# Fitting a nanobody to a nucleoplasmin-like domain

This site on a nucleoplasmin-like domain-containing protein from flowering plants (Mesangiospermae) posed a mixed chemical problem. Aromatic and aliphatic side chains, which benefit from burial, lay among carboxylates, which are costly to take out of water without a polar partner. A binder had to accommodate both.

The target sequence was: MEFWGIEVKPGETVKCEPGDDKYLHLSQASLGESKKDKGNESVPVYLKFDDKQLVIGTLSADKCPQITYDLVFEKEFELSHSWKKGSVFFVGYKTEIPDEGYPF

The starting nanobody was: QVQLQESGGGLVQPGGSLRLSCAASGDVVLILIAGWYRQAPGHQRELVAVKVLGRPGKYTESVKGRFTISRDNARKMVYLQMNSLKPEDTAVYYCNALQLVNRGGDLEEADYWGQGTQVTVSS

Backbone model:
């Protein structure tokens, strides 16, 4: 099990991959800091997976500054958000699939 | 309860084909490793094919080029396509899978076996 985390900046789309012989668990998204501490705008978080784009939550500094997930990915996905004032941080972990050296 | 259920076995003539299926049920999130084993009368159970997520299938020498393992994670299915069957392929075939399961909000790795399906190759 290895830590995974990314920063997604305003206007950025980040491709995320579990890697060979791994799966990725997405655990949390959080608003980063902004220069203003009174933001209450809604921040949709977007996921693109299997050619589908989905909203996987809406963050706001005053009501919902983080969202907990239990999402597992076996292949590539993309993350983005609509916040102009700062970054959204995504954290989780990667797990290696046991490959014990089969007799062939 | 989460379990594996095989299907697709039967009686077939030499040179024929069968497709074995293995259905995972319950709270399965992801099939991490899938395997097919077989046991003929008077023999130990042997690994026939294995599919690790993200890697090509691997096969015992006697079935290379004739058998193909595959998985469909969306349907939680594992398959074994068996072509050019020979009498020595006669056995009970067992599905095995290491699965990621969701138990009460916790992700766990669990190893399950099916009950087996009979494949008989004879004239």
């Amino acid at each position: 099990m290895e830590f995974w985390g990314i920063e997604v900046k305003p206007g950025e789309t980040v491709k995320c991959e579990p890697g060979d012989d791994k799966y990725l668990h997405l655990s949390q998204a959080s608003l980063g800091e902004s220069k203003k501490d009174k933001g209450n705008e809604s921040v949709p978080v977007y996921l693109k997976f299997d050619d589908k784009q989905l909203v996987i939550g809406t963050l706001s500094a005053d009501k919902c500054p983080q969202i907990t997930y239990d999402l597992v990915f076996e292949k590539e996905f993309e993350l983005s958000h609509s916040w102009k004032k700062g970054s959204v941080f995504f954290v989780g972990y990667k797990t290696e699939i046991p490959d014990e050296g089969y007799p062939f | 309860q989460v379990q594996l259920q095989e299907s697709g076995g039967g009686l077939v003539q030499p040179g024929g084909s069968l497709r074995l299926s293995c259905a995972a049920s319950g709270d399965v999130v992801l099939i991490l490793i899938a395997g097919w084993y077989r046991q003929a009368p008077g023999h130990q159970r042997e690994l026939v094919a294995v599919k690790v997520l993200g890697r090509p299938g691997k096969y015992t020498e006697s079935v290379k080029g004739r058998f193909t393992i595959s998985r469909d994670n969306a349907r939680k299915m594992v398959y074994l396509q068996m072509n050019s069957l020979k009498p020595e392929d006669t056995a009970v075939y067992y599905c095995n899978a290491l699965q990621l399961v969701n138990r009460g909000g916790d992700l766990e790795e669990a190893d399950y076996w099916g009950q087996g399906t009979q494949v008989t190759v004879s004239s």

All structures here were modeled, so every effect on binding is a prediction rather than a measurement. Numbering is sequential along each chain and follows no antibody scheme.

At the start, the binder's three variable loops, CDR1 to CDR3, lay around target Tyr23, Val72, Glu74 and Ile97, while its framework and part of CDR2 met the target's tail, Tyr102 to Phe104. A script chose the binder substitutions, and each variant was built on and compared with the incumbent, the best design so far.

## 1. I33L and L53P

With I33L in CDR1 and L53P in CDR2, the variant was predicted to bind far worse. Both original residues had rested against target Ile97, and binder Leu53 also against target Glu74. The variant could not be placed reliably, so its contacts were unknown. Proline may have distorted the loop, but the two effects could not be separated.

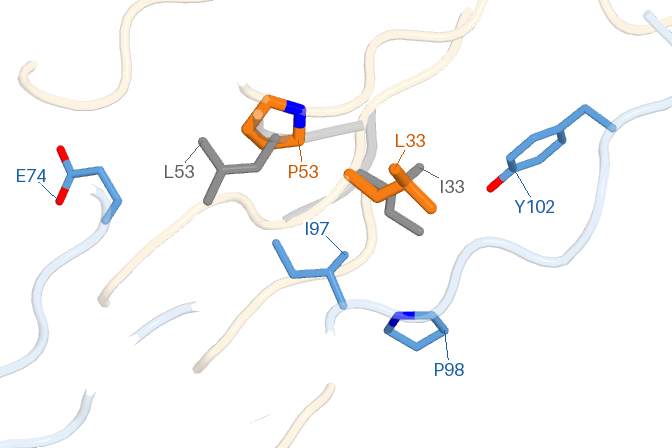
I33L and L53P are laid onto the earlier pose near target Glu74 and Ile97, with old side chains gray, new ones orange and target residues blue. These views use one predicted model apiece and draw its polar contacts as dashes; some don't hold up in repeat predictions, and the text doesn't count them.

## 2. R55T

The CDR2 substitution R55T was strongly disfavored by the calculation. Binder Arg55 had formed a salt bridge with Asp21 in a target loop, and no dependable pose emerged for the variant. Threonine is short and neutral, so the loss of reach and charge was a plausible cause.

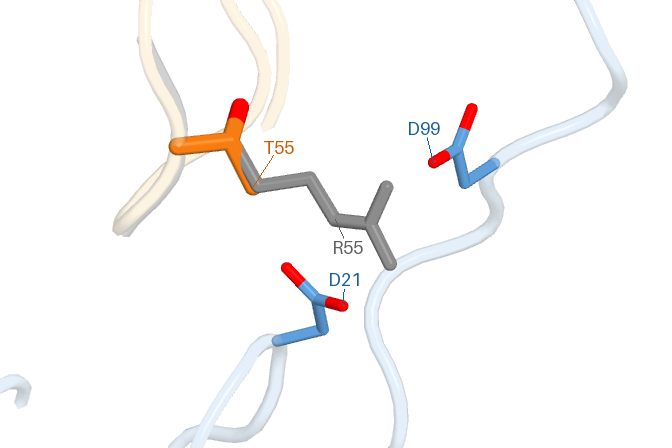
R55T is overlaid on the earlier pose beside target Asp21 and Asp99.

## 3. N102R

Predicted affinity rose with N102R in CDR3. Binder Asn102 had only grazed target Asp70, whereas the longer, positively charged arginine formed a salt bridge with it, the likely source of the gain. Elsewhere, binder Leu30 picked up target Val72, and binder Leu107 left target His25. This variant became the incumbent.

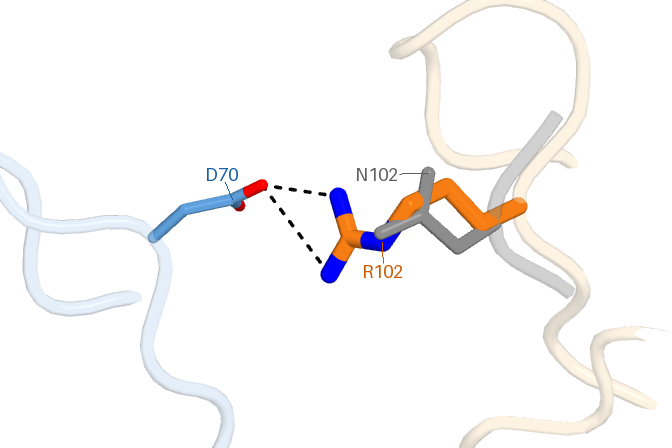
N102R is shown with target Asp70.

## 4. L32V and L100I

Combining L32V in CDR1 with L100I in CDR3 made predicted affinity fall sharply. Both positions still touched target Tyr23, and binder Val32 kept target Ile97, so the contacts did not explain the drop. Both new residues branch at the beta carbon, next to the backbone, and either might have strained its loop.

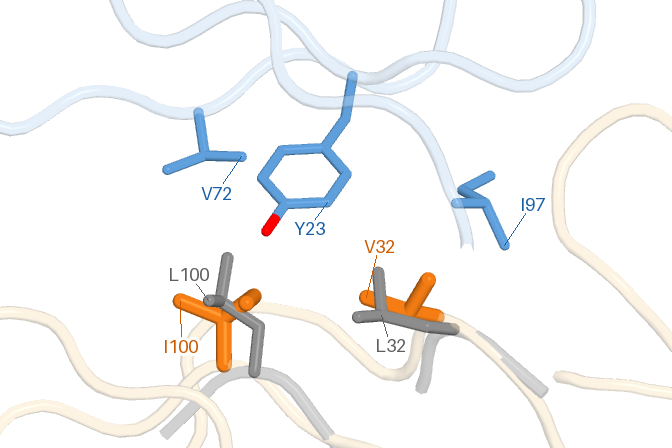
L32V and L100I appear with target Tyr23, Val72 and Ile97.

## 5. E109L

The calculation heavily disfavored E109L in CDR3. Binder Glu109 had made a hydrogen bond to Tyr23 on a target strand, which a leucine side chain cannot do. That polar link probably mattered, although the variant gave no trustworthy pose in which to check.

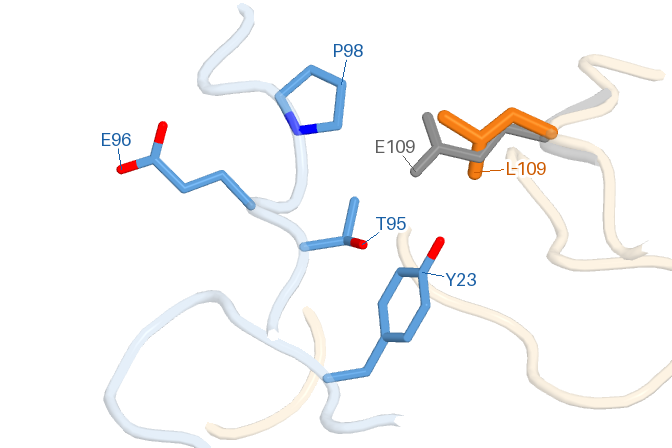
E109L is laid onto the earlier pose near target Tyr23, Thr95, Glu96 and Pro98.

## 6. L30Y and R55K

A variant carrying L30Y in CDR1 and R55K in CDR2 was predicted to bind better. Binder Leu30 had lain against target Tyr23, Val72 and Glu74. Tyrosine, a ring with a polar tip, kept the last two and added a hydrogen bond to Glu74. Binder Lys55 preserved the positive charge, but in this model it only brushed target Asp21, arginine's salt-bridge partner.

The neighbors shifted too: the backbone of binder Gly54 bonded to target Glu74, binder Leu53 reached target Tyr23, and binder Val29 moved from target Val72 to Asp70. This comparison could not apportion the credit, and both substitutions were carried forward.

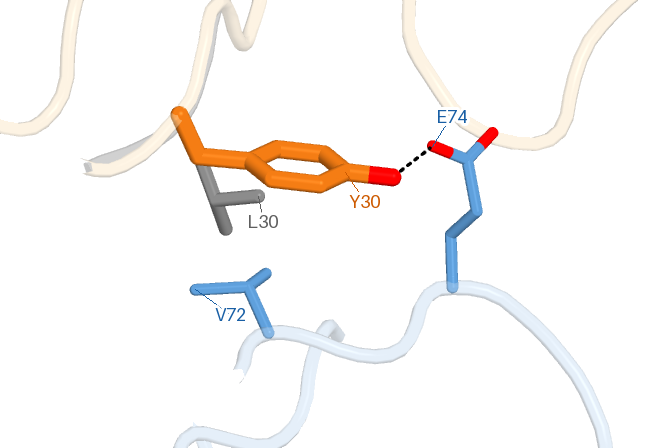
L30Y is shown with target Val72 and Glu74, with the old binder laid onto the new pose.

## 7. Y30F and L100I

Predicted affinity fell steeply when Y30F in CDR1 was paired with L100I in CDR3. Phenylalanine lacks the hydroxyl of binder Tyr30, which had hydrogen-bonded to target Glu74. Binder Leu100 had made only glancing contact with target Tyr23, His25 and Val72. No reliable complex was obtained. The missing hydroxyl was one suspect, but L100I had now appeared in two strongly disfavored variants.

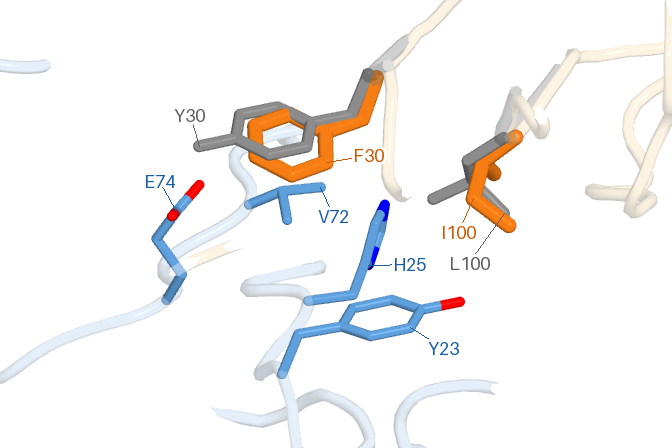
Y30F and L100I are overlaid on the earlier pose with target Tyr23, His25, Val72 and Glu74.

## 8. G54V

G54V in CDR2 was favored by the calculation. Valine kept glycine's backbone hydrogen bond to target Glu74 and added packing against the same residue. Binder Leu53 traded target Tyr23 and Glu74 for Asp21, while binder Val50 and Val52 gained target Phe104 and Asp99, respectively. A side chain here may have both filled space and steadied the loop. The new incumbent carried G54V.

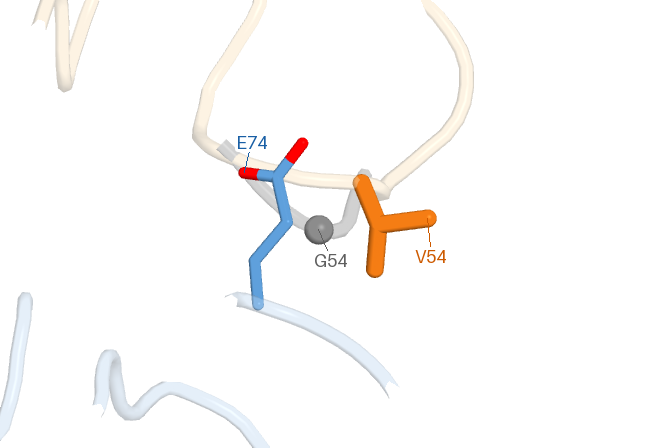
G54V is shown beside target Glu74.

## 9. Y30L and L53G

Together, Y30L in CDR1 and L53G in CDR2 left predicted affinity about level. Binder Leu30 still touched target Val72 and Glu74 but made no hydrogen bond, and binder Gly53 gave up leucine's packing against target Asp21, Lys22 and Ile97. Binder Val54 lost its backbone bond, and binder Lys55 lost a salt bridge to target Asp21 that was present in the incumbent.

New nonpolar contacts may have compensated, as binder Val29, Leu32 and Ile33 gained target Val72, Ile97 and Pro98, respectively. The incumbent stayed.

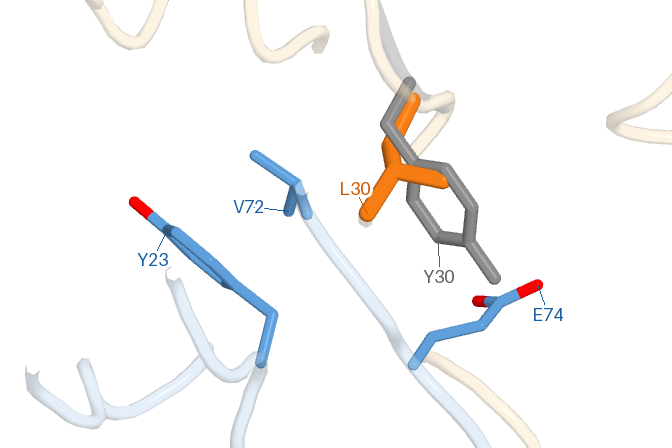
Y30L appears with target Tyr23, Val72 and Glu74, with the old binder superimposed on the new pose.

## 10. V54H

The CDR2 variant V54H was predicted to bind about as well as the incumbent. Histidine kept the backbone bond and packing with target Glu74 and added a second hydrogen bond to it, while binder Leu53 regained contact there. The extra bond may only have repaid the cost of removing water from polar groups. Valine was retained.

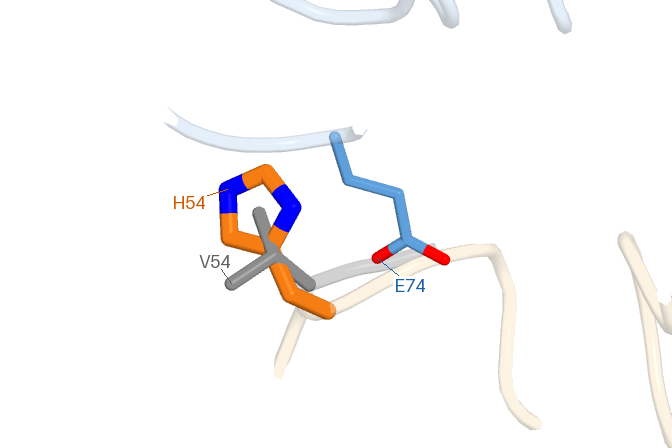
V54H is shown with target Glu74.

## 11. V54N

V54N, at the same position, was neither favored nor disfavored. Asparagine also preserved the backbone bond and packing with target Glu74, and binder Val52 gained target Tyr102. Three unlike residues had now performed similarly, suggesting that having a side chain mattered more than its chemistry. The incumbent was unchanged.

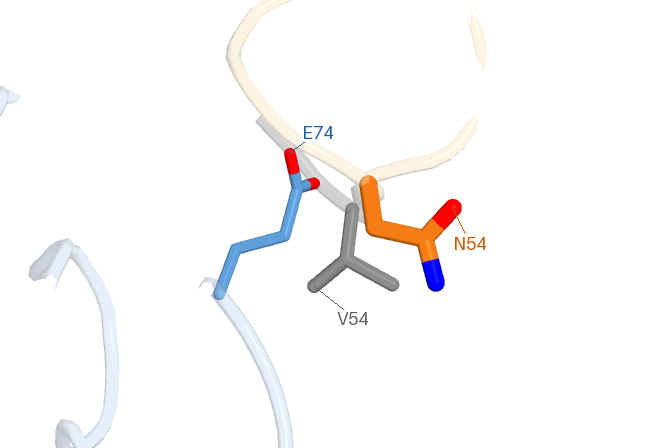
V54N appears next to target Glu74.

## 12. L100D

With L100D in CDR3, predicted affinity fell. Binder Leu100 had skimmed target Tyr23, His25, Val72 and Tyr93, whereas aspartate packed against Tyr23 and hydrogen-bonded to it. Binder Val52 gained target Tyr102, but binder Val50 lost target Phe104. Placing a charge beside this largely nonpolar patch probably cost more than the bond returned.

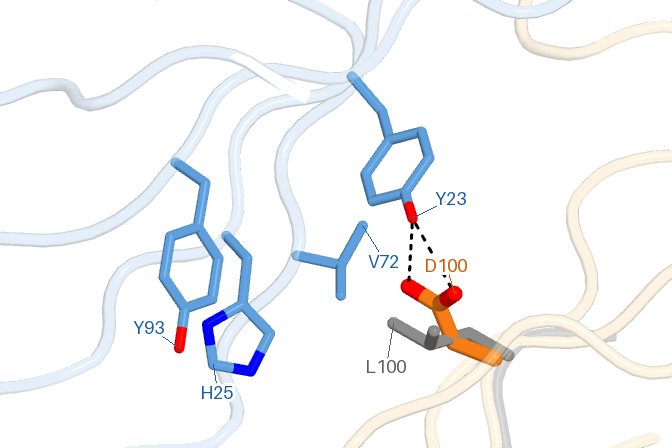
L100D is shown among target Tyr23, His25, Val72 and Tyr93.

## 13. L53V and Y59T

The CDR2 pair L53V and Y59T was strongly disfavored by the calculation. Binder Val53 kept target Ile97 but exchanged Asp21 and Lys22 for Glu74, while binder position 59 stayed at the fringe of target Phe104. Binder Leu98 gained target Pro98, but binder Tyr30 and Ile33 lost packing, and binder Lys58 lost its salt bridge to target Asp99. Either substitution could have caused this wider disturbance.

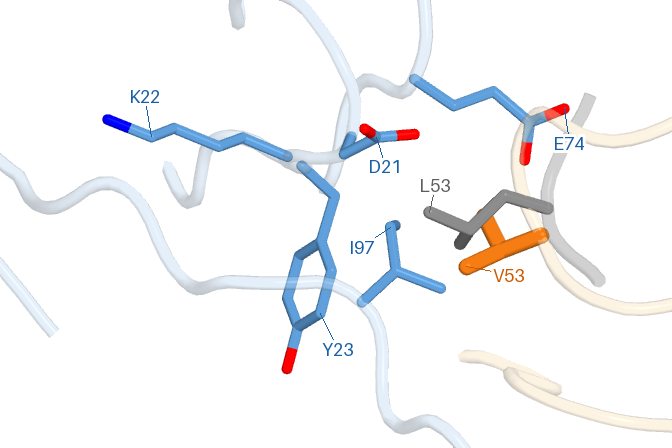
L53V is shown with target Asp21, Lys22, Tyr23, Glu74 and Ile97.

## 14. Y59F

Predicted affinity held roughly steady with Y59F in CDR2. Both rings scarcely reached target Phe104, and no other contacts changed, so the hydroxyl appeared dispensable. The substitution was not adopted.

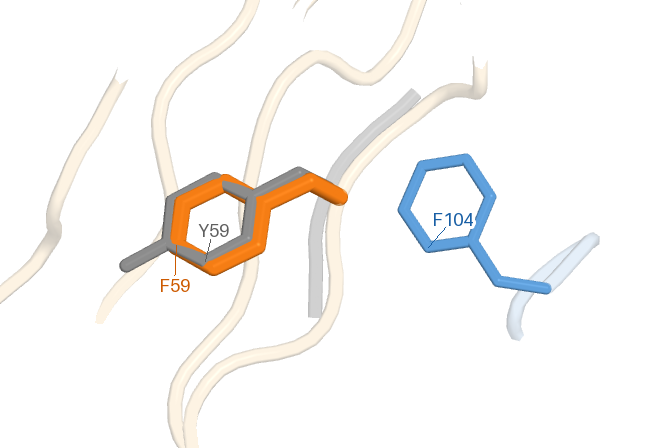
Y59F appears beside target Phe104.

## 15. I33M and Y59R

The variant with I33M in CDR1 and Y59R in CDR2 was predicted to bind much worse. Binder Ile33 had sat against target Ile97, and binder Tyr59 had been marginal to the interface. Without a credible pose, the cause remained open: flexible methionine might have fitted poorly, or the nanobody might have needed the aromatic ring for its own structure.

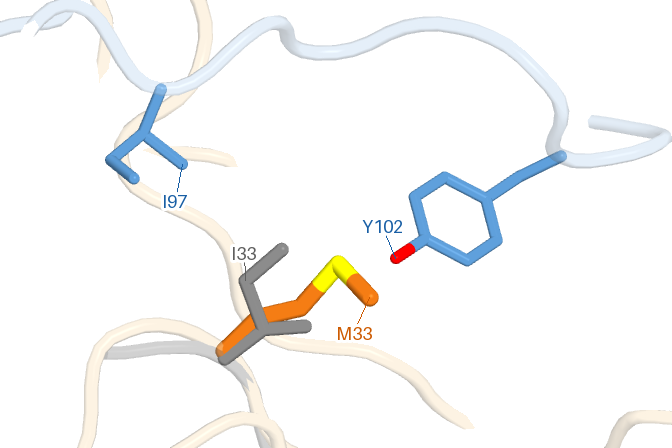
I33M is laid onto the earlier pose near target Ile97 and Tyr102.

## 16. L53V

On its own, L53V in CDR2 sent predicted affinity sharply down. Valine again touched target Glu74 and Ile97 and left Asp21 and Lys22. As before, binder Leu98 gained target Pro98, and binder Lys58 lost its bridge to target Asp99.

L53V was thus sufficient for a loss like that of variant 13. Since glycine had been tolerated here alongside Y30L, small size was an unlikely explanation, and valine's beta branch may instead have shifted the loop.

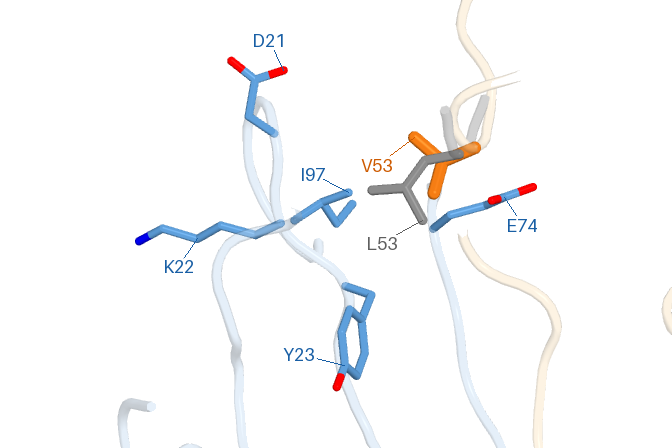
L53V appears among target Asp21, Lys22, Tyr23, Glu74 and Ile97.

## 17. V29R

The calculation disfavored V29R in CDR1. Arginine kept valine's contact with target Asp70 and added a salt bridge, while binder Leu107 lost target Tyr93. Binder Arg102 already paired with that aspartate, so a second cation may have brought more crowding and repulsion than benefit.

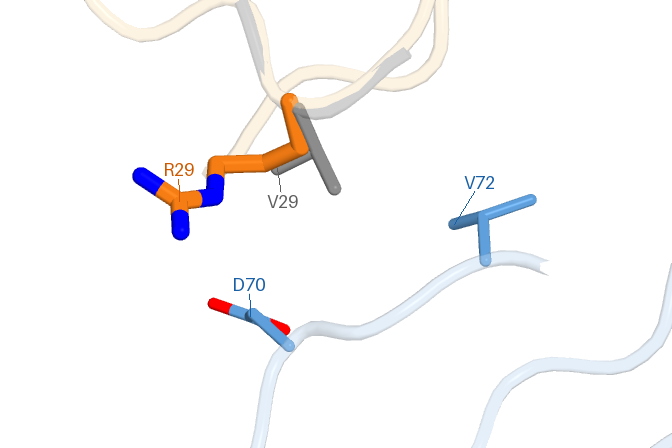
V29R is shown with target Asp70 and Val72.

## 18. Y30L

Predicted affinity fell with Y30L alone in CDR1. Leucine still touched target Glu74 but lost the hydrogen bond and the contact with target Val72. Packing shifted elsewhere, with gains at binder Leu32 and Leu98 and losses at binder Val50 and Val52.

This reversion supported a contribution from tyrosine itself. It also suggested that L53G had offset the same substitution in variant 9.

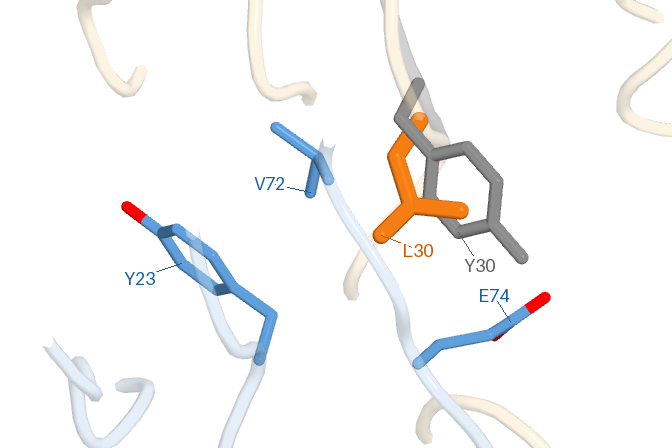
Y30L is shown with target Tyr23, Val72 and Glu74, with the old binder laid onto the new pose.

## The final design and the target's preferences

The best design was variant 8, which carried L30Y, G54V, R55K and N102R. It was predicted to bind far better than the starting nanobody, and its interface was modeled with confidence.

Its sequence was: QVQLQESGGGLVQPGGSLRLSCAASGDVVYILIAGWYRQAPGHQRELVAVKVLVKPGKYTESVKGRFTISRDNARKMVYLQMNSLKPEDTAVYYCNALQLVRRGGDLEEADYWGQGTQVTVSS

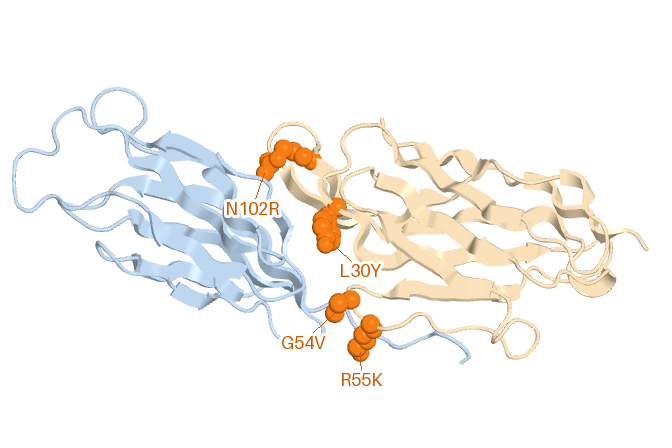
The final complex is shown with the target pale blue, the binder pale orange and the side chains that differ from the start as orange spheres.

The predictions favored a binder that spread positive partners across the target's carboxylates. Binder Arg102 paired with target Asp70, binder Lys55 with target Asp21 and Asp99, binder Lys58 with target Asp99, and binder Arg71 with target Glu74. Around that glutamate, they favored tyrosine at binder position 30 and a side chain at 54, whether valine, histidine or asparagine. Opposite target Tyr23, they preferred a hydrogen-bonding glutamate to leucine at binder position 109.

Nonpolar contacts completed the modeled interface. Binder Leu32 covered target Tyr23, and binder Ile33 and Leu53 met target Ile97. Binder Leu47, Val50 and Thr60 lay against the target's aromatic tail, though these three were never varied.

On the binder, the predictions argued against valine at 53, threonine at 55, aspartate at 100 and an additional arginine at 29. L100I and the substitutions at 32 and 33 also warranted caution, but were seen only in pairs. An added hydrogen bond or salt bridge did not by itself ensure higher predicted affinity, and seemed to help only where its surroundings suited it.